Biochemist: The target is a hemerythrin-like domain-containing protein from Gammaproteobacteria.

Target sequence: MISFNELNAQNDKITELSNVLSYLIDDRAVCDTSVTCELFFDYVDRVRMHLDVEERELYQALLSHKDNKVCNTARMFLSGSGEIKRVFSQYLKRWCKNKELRIKDHAQFVKETREMFELVLRRIEDEVERLYPTVRDVNQGWGATA

Starting minibinder sequence: MTPAQRERYSARVLAMYRRLVEAREALLEALEEAGGDEEEARRLRREYKEALRAAPPPVKDSP

Co-folded model of the target and the binder:
């Protein structure tokens, strides 16, 4: 199973990229340059890969657990993962073509991009506060659940 | 902003990003070398966070 240190490192890289991208997207002259696009698609790839790693590594033990609280936590985070993937898919259809940002309305682009960043940052917080402790408890509490 | 000013600003933001990545990689290596020493780990993390807060935001050229 992947370590929590590696999961936290993935989240920190995503957070760093969103912080850096916030400077670049905010300026109309810079928001669609090759530098911004490179970092933006690195961000998208890292978010997708992180969610995919969690789905492969964390949820199977939780979904098969006999404690309903554990199962419900897993269902909530899996549902949230699907929502983030859908939001990203719709966002990319609006703002991207041929792996480039195509920005016709900069104010709307910034608004939607910041909303996407906030959604991801809230997910990261929820992972640290709820998902990872639940996984840790299941791994340590083998055979203890009724 | 001129094309040259845009390139300089983007390069400054990219340089800032590279430094954040390097600092994180250095922190992770230092934490591994500390071998579970909690006091050293707290010191290392405090230094990393202070360096992040002290980093100036990227500056645009003046018009």
């Amino acid at each position: 199973m992947i370590s929590f240190n590696e999961l936290n490192a993935q989240n920190d890289k995503i957070t760093e990229l969103s912080n850096v991208l916030s400077y670049l997207i905010d300026d109309r002259a810079v928001c669609d340059t090759s530098v911004t696009c490179e970092l933006f698609f690195d961000y998208v790839d890292r978010v997708r890969m992180h969610l995919d790693v969690e789905e492969r590594e964390l949820y199977q033990a939780l979904l098969s657990h006999k404690d309903n609280k554990v199962c419900n936590t897993a269902r909530m985070f899996l549902s949230g993962s699907g929502e983030i993937k859908r939001v990203f898919s719709q966002y990319l259809k609006r703002w991207c073509k041929n792996k480039e940002l195509r920005i016709k309305d900069h104010a709307q682009f910034v608004k939607e991009t910041r909303e996407m960043f906030e959604l991801v940052l809230r997910r990261i917080e929820d992972e640290v506060e709820r998902l990872y402790p639940t996984v840790r408890d299941v791994n340590q509490g083998w055979g203890a659940t009724a | 902003m001129t094309p040259a000013q845009r390139e300089r600003y983007s390069a400054r933001v990219l340089a800032m990003y590279r430094r954040l990545v390097e600092a994180r990689e250095a922190l992770l290596e230092a934490l591994e070398e500390a071998g579970g020493d909690e006091e050293e780990a707290r010191r290392l993390r405090r230094e990393y966070k202070e360096a992040l807060r002290a980093a100036p935001p990227p500056v645009k050229d003046s018009p």

All structures and binding outcomes here are computed by a model, not measured.

With the starting binder as the reference, what does S10F+P58L do?

Structural biologist: Binder S10, in helix 1, only grazes target V30, while binder P58, in a loop, rests on target Y23. The pair is predicted to be very damaging, and the model finds no reliable placement for the mutant. Phenylalanine may be too bulky, or the loop may need proline's rigidity, but the two effects can't be separated.

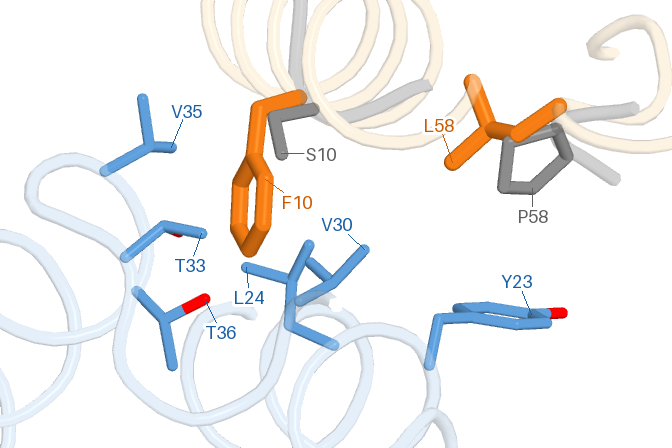
S10F+P58L laid onto the reference pose near target Y23, V30 and V35, with old side chains gray, new ones orange and target residues blue. In every panel, a dashed line is a polar contact in that particular model; some don't hold up in repeat predictions, and the text doesn't count them.

Biochemist: What about Y17L?

Structural biologist: Binder Y17, in helix 1, lies against target L17, V20 and L39. By the model, this mutant is far less likely to bind, and its position is uncertain. Leucine is hydrophobic like that patch, but probably can't span it as a broad ring does.

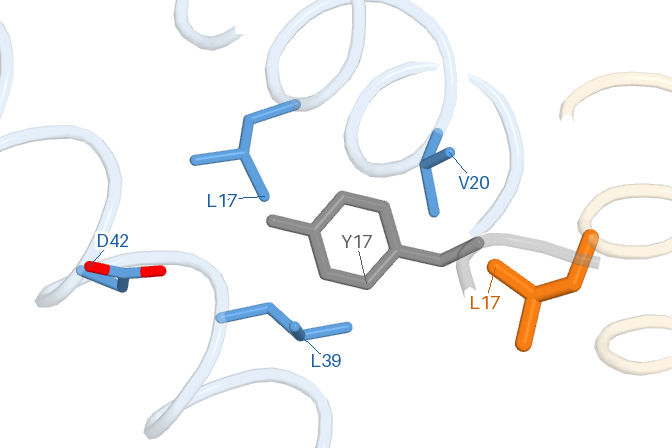
Y17L beside target L17, V20, L39 and D42.

Biochemist: And Y17F?

Structural biologist: That removes only the hydroxyl from the ring on the same patch. The predicted effect is negative, though less so than with leucine. No dependable pose emerges, but the comparison suggests that both ring and hydroxyl contribute, the latter perhaps through nearby charged target residues.

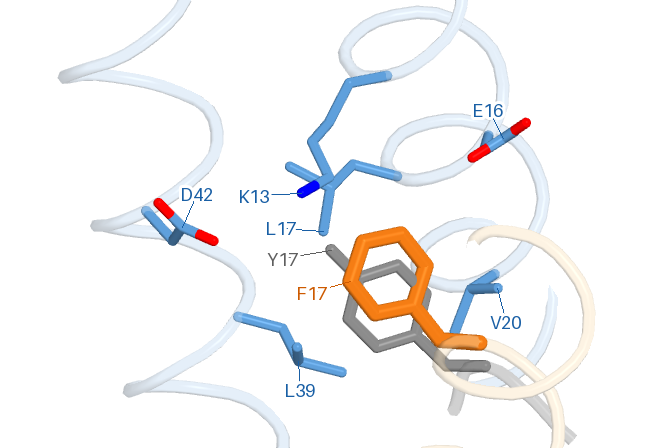
Y17F among target K13, E16, L17, V20, L39 and D42.

Biochemist: How does Y9M fare?

Structural biologist: Binder Y9, in helix 1, just brushes target Y23 and V30. Methionine is computed to be strongly unfavorable, leaving the complex poorly defined. Such light contacts don't explain so large a loss.

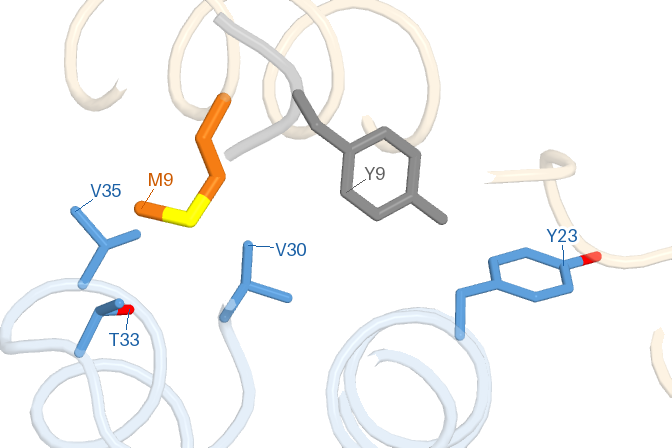
Y9M near target Y23, V30, T33 and V35.

Biochemist: What happens with V21L?

Structural biologist: Binder V21, also in helix 1, makes marginal contact with target E16. Leucine is predicted to destabilize the complex. There are no trustworthy new contacts to read, but a longer nonpolar side chain might crowd that glutamate.

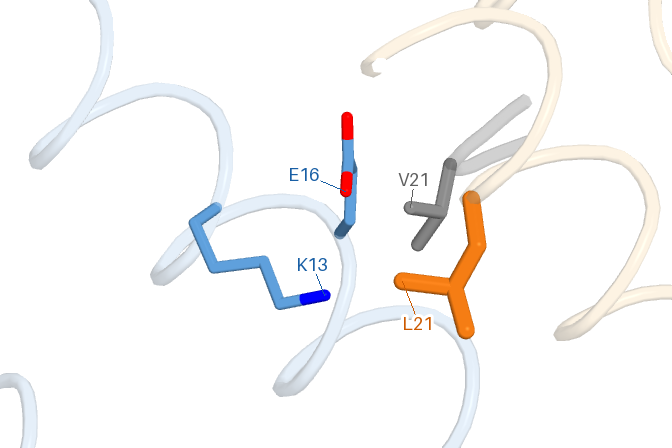
V21L next to target K13 and E16.

Biochemist: And the combination L14W+P57D?

Structural biologist: Binder L14, in helix 1, sits against target V35 and L39, and the binder's loop residue P57 leans on target Y23. The predicted effect is strongly negative, with no convincing arrangement of the two chains. Tryptophan could overfill leucine's space, and aspartate puts a charge where a nonpolar ring meets tyrosine. Either or both could be responsible.

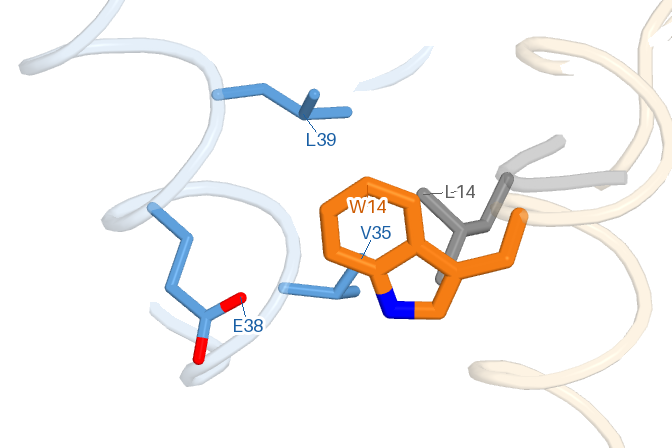
L14W with target V35, E38 and L39.

Biochemist: What does S10Y do on its own?

Structural biologist: It replaces the small serine at the edge of target V30, and the mutant is less likely to bind, by the model. Its placement is unresolved. An aromatic ring is plausibly too large for the gap between the chains here.

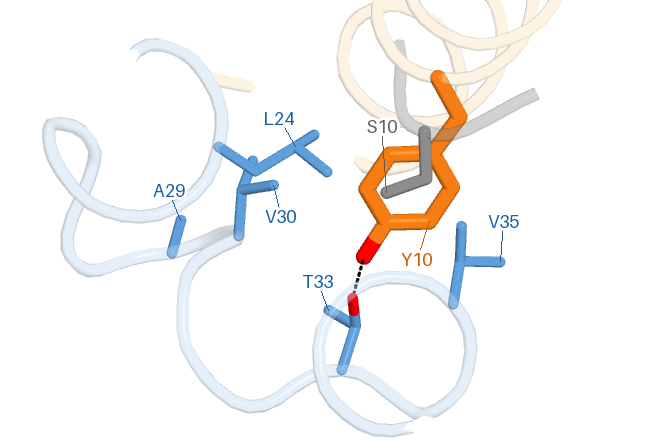
S10Y near target L24, A29, V30, T33 and V35.

Biochemist: How about R24Y?

Structural biologist: Binder R24, in helix 1, lies along target D12 and E16 and forms a salt bridge with E16. Tyrosine is computed to be unfavorable, and the model can't place the mutant with confidence. The likely cost is the positive charge that complements this acidic stretch.

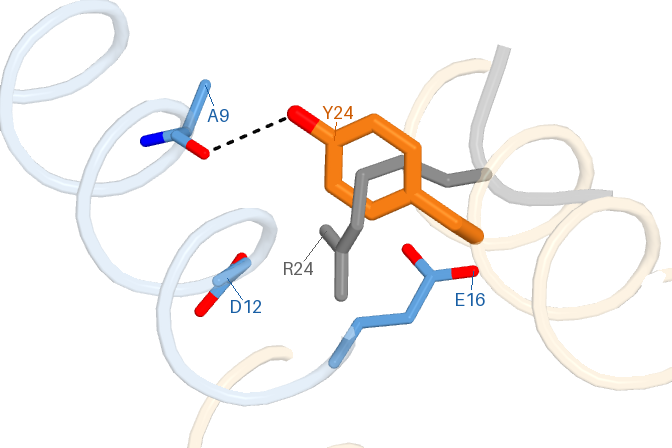
R24Y beside target A9, D12 and E16.

Biochemist: And K60A?

Structural biologist: Binder K60, in the C-terminal loop, touches target D27 and pairs with its charge. Alanine is predicted to be damaging. No firm pose results, but a methyl group can't make that salt bridge, which probably accounts for the loss. The reference is still the starting binder.

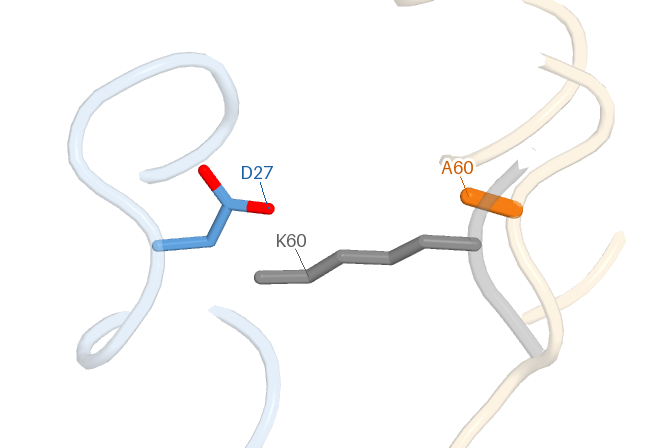
K60A opposite target D27.

Biochemist: What about S10V?

Structural biologist: Again the starting point is a serine that hardly reaches target V30. Valine is predicted to stabilize the complex greatly, and this mutant becomes the reference. Binder V10 now packs against target V30. A compact nonpolar side chain seems to fill the gap, matching the hydrophobic surface better than serine without the bulk of a ring.

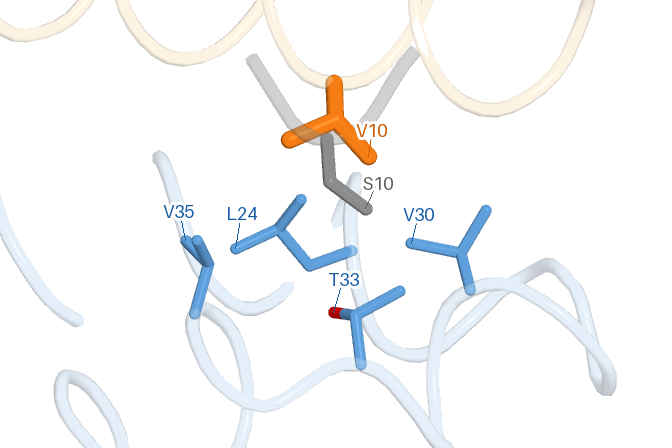
S10V with target L24, V30, T33 and V35.

Biochemist: From that reference, what does V10W do?

Structural biologist: It replaces the valine seated on target V30. The model makes binding far less likely and gives no reliable pose, so valine stays. As with tyrosine, the result points to a size limit at this position.

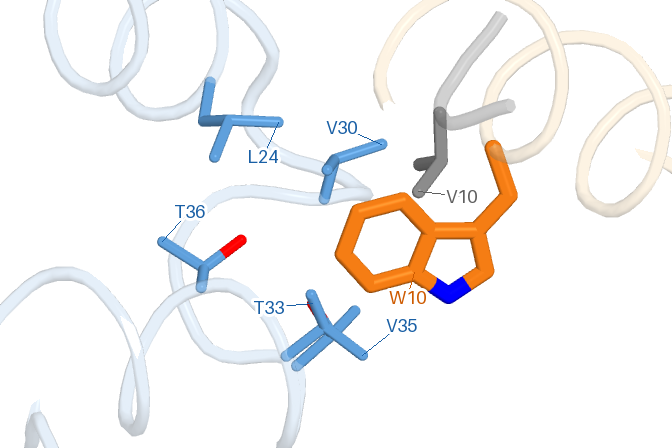
V10W near target L24, V30, T33, V35 and T36.

Biochemist: And R24W?

Structural biologist: In this reference, binder R24 contacts target D12, K13 and E16, bridging to E16 while sitting near the like charge of K13. Tryptophan is computed to be highly unfavorable. It hydrogen-bonds to the backbone of target A9 and rests on target K13.

Elsewhere, binder Y17 gains a hydrogen bond to target D42, and binder L52 and K60 pick up contacts with target E16 and D27, respectively. Binder V13 loses target Y23, binder Y17 loses target V20, and binder L28 loses target A9. The gains apparently don't repay the lost salt bridge and packing.

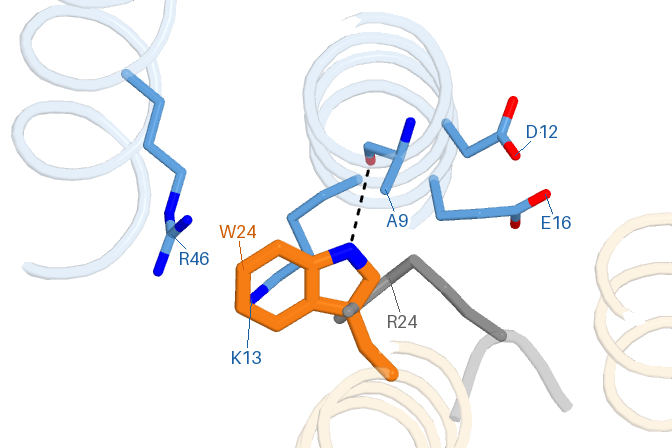
R24W among target A9, D12, K13, E16 and R46.

Biochemist: What is the prediction for V13Y?

Structural biologist: Binder V13, in helix 1, nestles against target Y23 and L24. Tyrosine is predicted to destabilize the complex severely, and the binder's placement becomes uncertain. A snug site for valine probably can't take a ring.

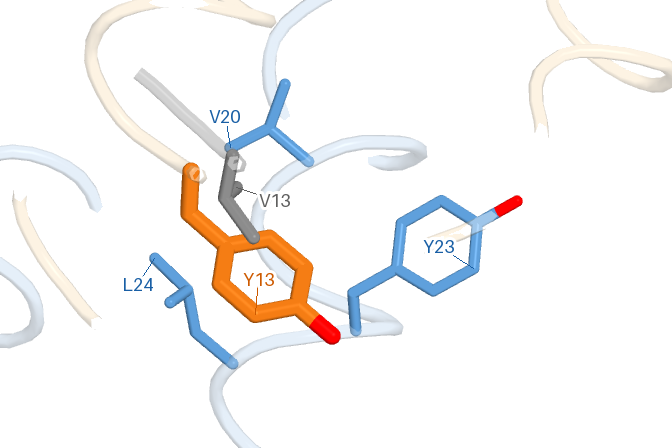
V13Y beside target V20, Y23 and L24.

Biochemist: How does E7D+E33R compare?

Structural biologist: Both glutamates are in binder helix 1, and neither has a persistent contact with the target. The predicted effect is positive, so both mutations join S10V in the reference. The new residues make no lasting target contact either, so contacts don't explain the gain. The binder's less negative charge might matter, but neither mutation can be credited alone.

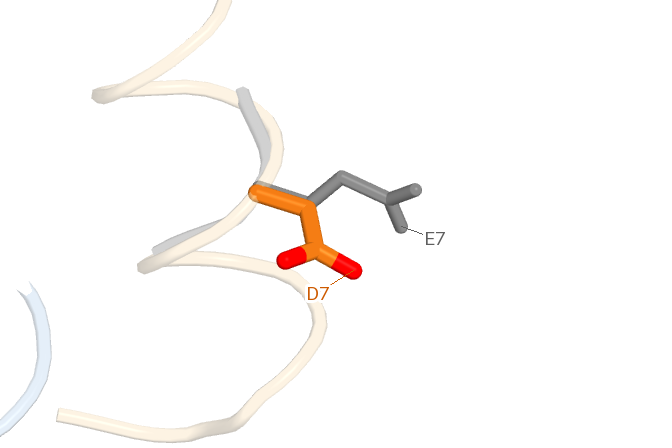
E7D on the binder, with no target residue close enough to be drawn.

Biochemist: What does R24I do in this background?

Structural biologist: Binder R24 still lies along target D12, K13 and E16, with its salt bridge to E16. Isoleucine is predicted to be very damaging, and no credible pose comes out. It has neither arginine's reach nor its charge, and the site probably calls for both.

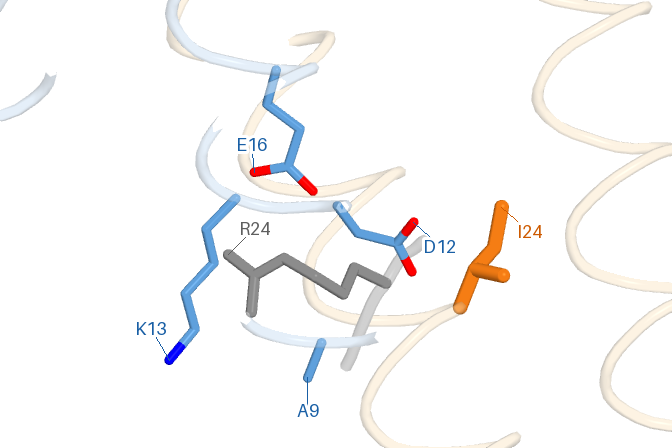
R24I laid onto the reference pose near target A9, D12, K13 and E16.

Biochemist: And R24W, now with E7D+E33R present?

Structural biologist: It replaces the same arginine bridged to target E16, and the predicted effect is again strongly negative. Tryptophan hydrogen-bonds to the backbone of target A9 and packs against target A9 and K13. Binder Y17 gains a hydrogen bond to target D42, binder L31 meets target N5 and binder L52 meets target E16, while binder L28 loses target A9. Tyrosine, isoleucine and tryptophan all lack a positive charge, the simplest explanation for their shared direction.

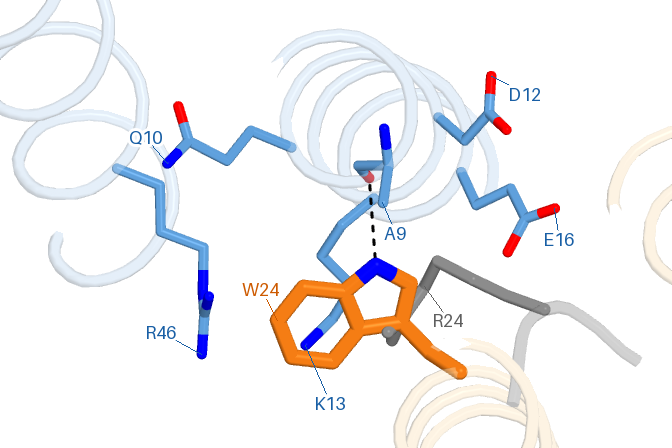
R24W with target A9, Q10, D12, K13, E16 and R46.

Biochemist: What about M16Y?

Structural biologist: Binder M16, in helix 1, rests on target V20 and Y23. Tyrosine is predicted to be advantageous and is carried into the reference. It keeps both partners, and its flat ring may cover them better than a flexible methionine.

Binder Y17 also gains a hydrogen bond to target K13 and contact with target E16, and binder M1 reaches target A29, while binder L28 leaves target A9. Some of the benefit could come from those adjustments.

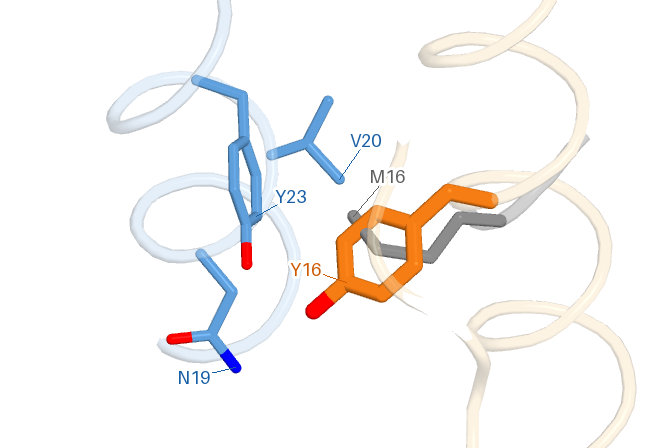
M16Y next to target N19, V20 and Y23.

Biochemist: With that tyrosine in place, what does V13Y do?

Structural biologist: Binder V13 still sits against target Y23 and L24. The mutation is computed to be strongly unfavorable here too, with no well-defined complex, so valine stays. The same result in two backgrounds supports the idea that space is tight.

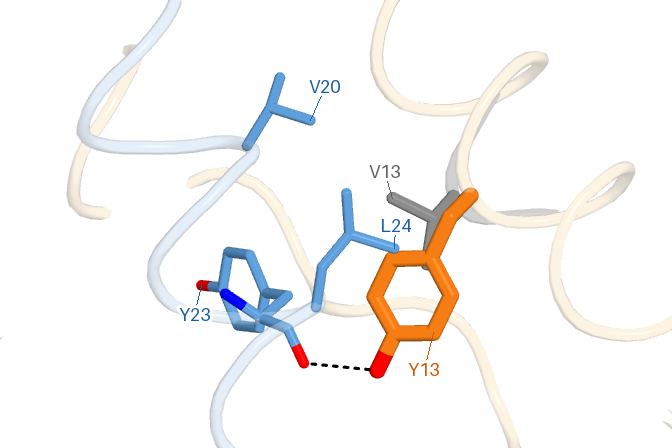
V13Y near target V20, Y23 and L24.

Biochemist: Which design comes out best overall?

Structural biologist: The one carrying E7D+S10V+M16Y+E33R. By the model, it is far more likely to bind than the start, and its interface is predicted with confidence.

Its sequence is: MTPAQRDRYVARVLAYYRRLVEAREALLEALERAGGDEEEARRLRREYKEALRAAPPPVKDSP

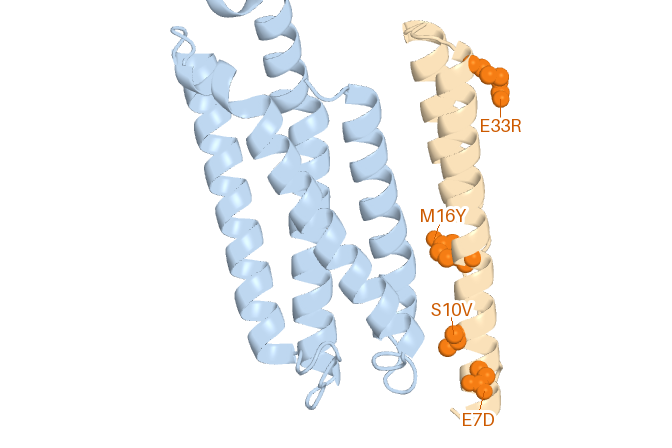
The whole final complex, with the target pale blue, the binder pale orange and the side chains that differ from the start as orange spheres.

Biochemist: So what does this target want from a binder?

Structural biologist: The predictions favor a helix with side chains sized to the target's hydrophobic surface. Binder positions 10 and 13 suit compact nonpolar residues: one valine against target V30 and V35, another against target Y23 and L24. Binder positions 16 and 17 suit tyrosine, the first covering target V20 and Y23, the second spanning target L17, V20 and L39 and hydrogen-bonding to target K13.

They also favor positive charges on either side of that core, with binder R24 pairing with target E16 and binder K60 with target D27. Binder R45 pairs with target D12 as well, though no mutant tests it. Binder L14 on target V35 and binder P57 and P58 on target Y23 look worth keeping, but that evidence comes only from double mutants.

The predictions argue against aromatic bulk at binder positions 10 and 13, trimming binder Y17, and neutral replacements for binder R24 or K60, even where tryptophan at 24 brings new contacts. They also advise care with binder Y9 and V21, where contact is light but the substitutions tried are unfavorable.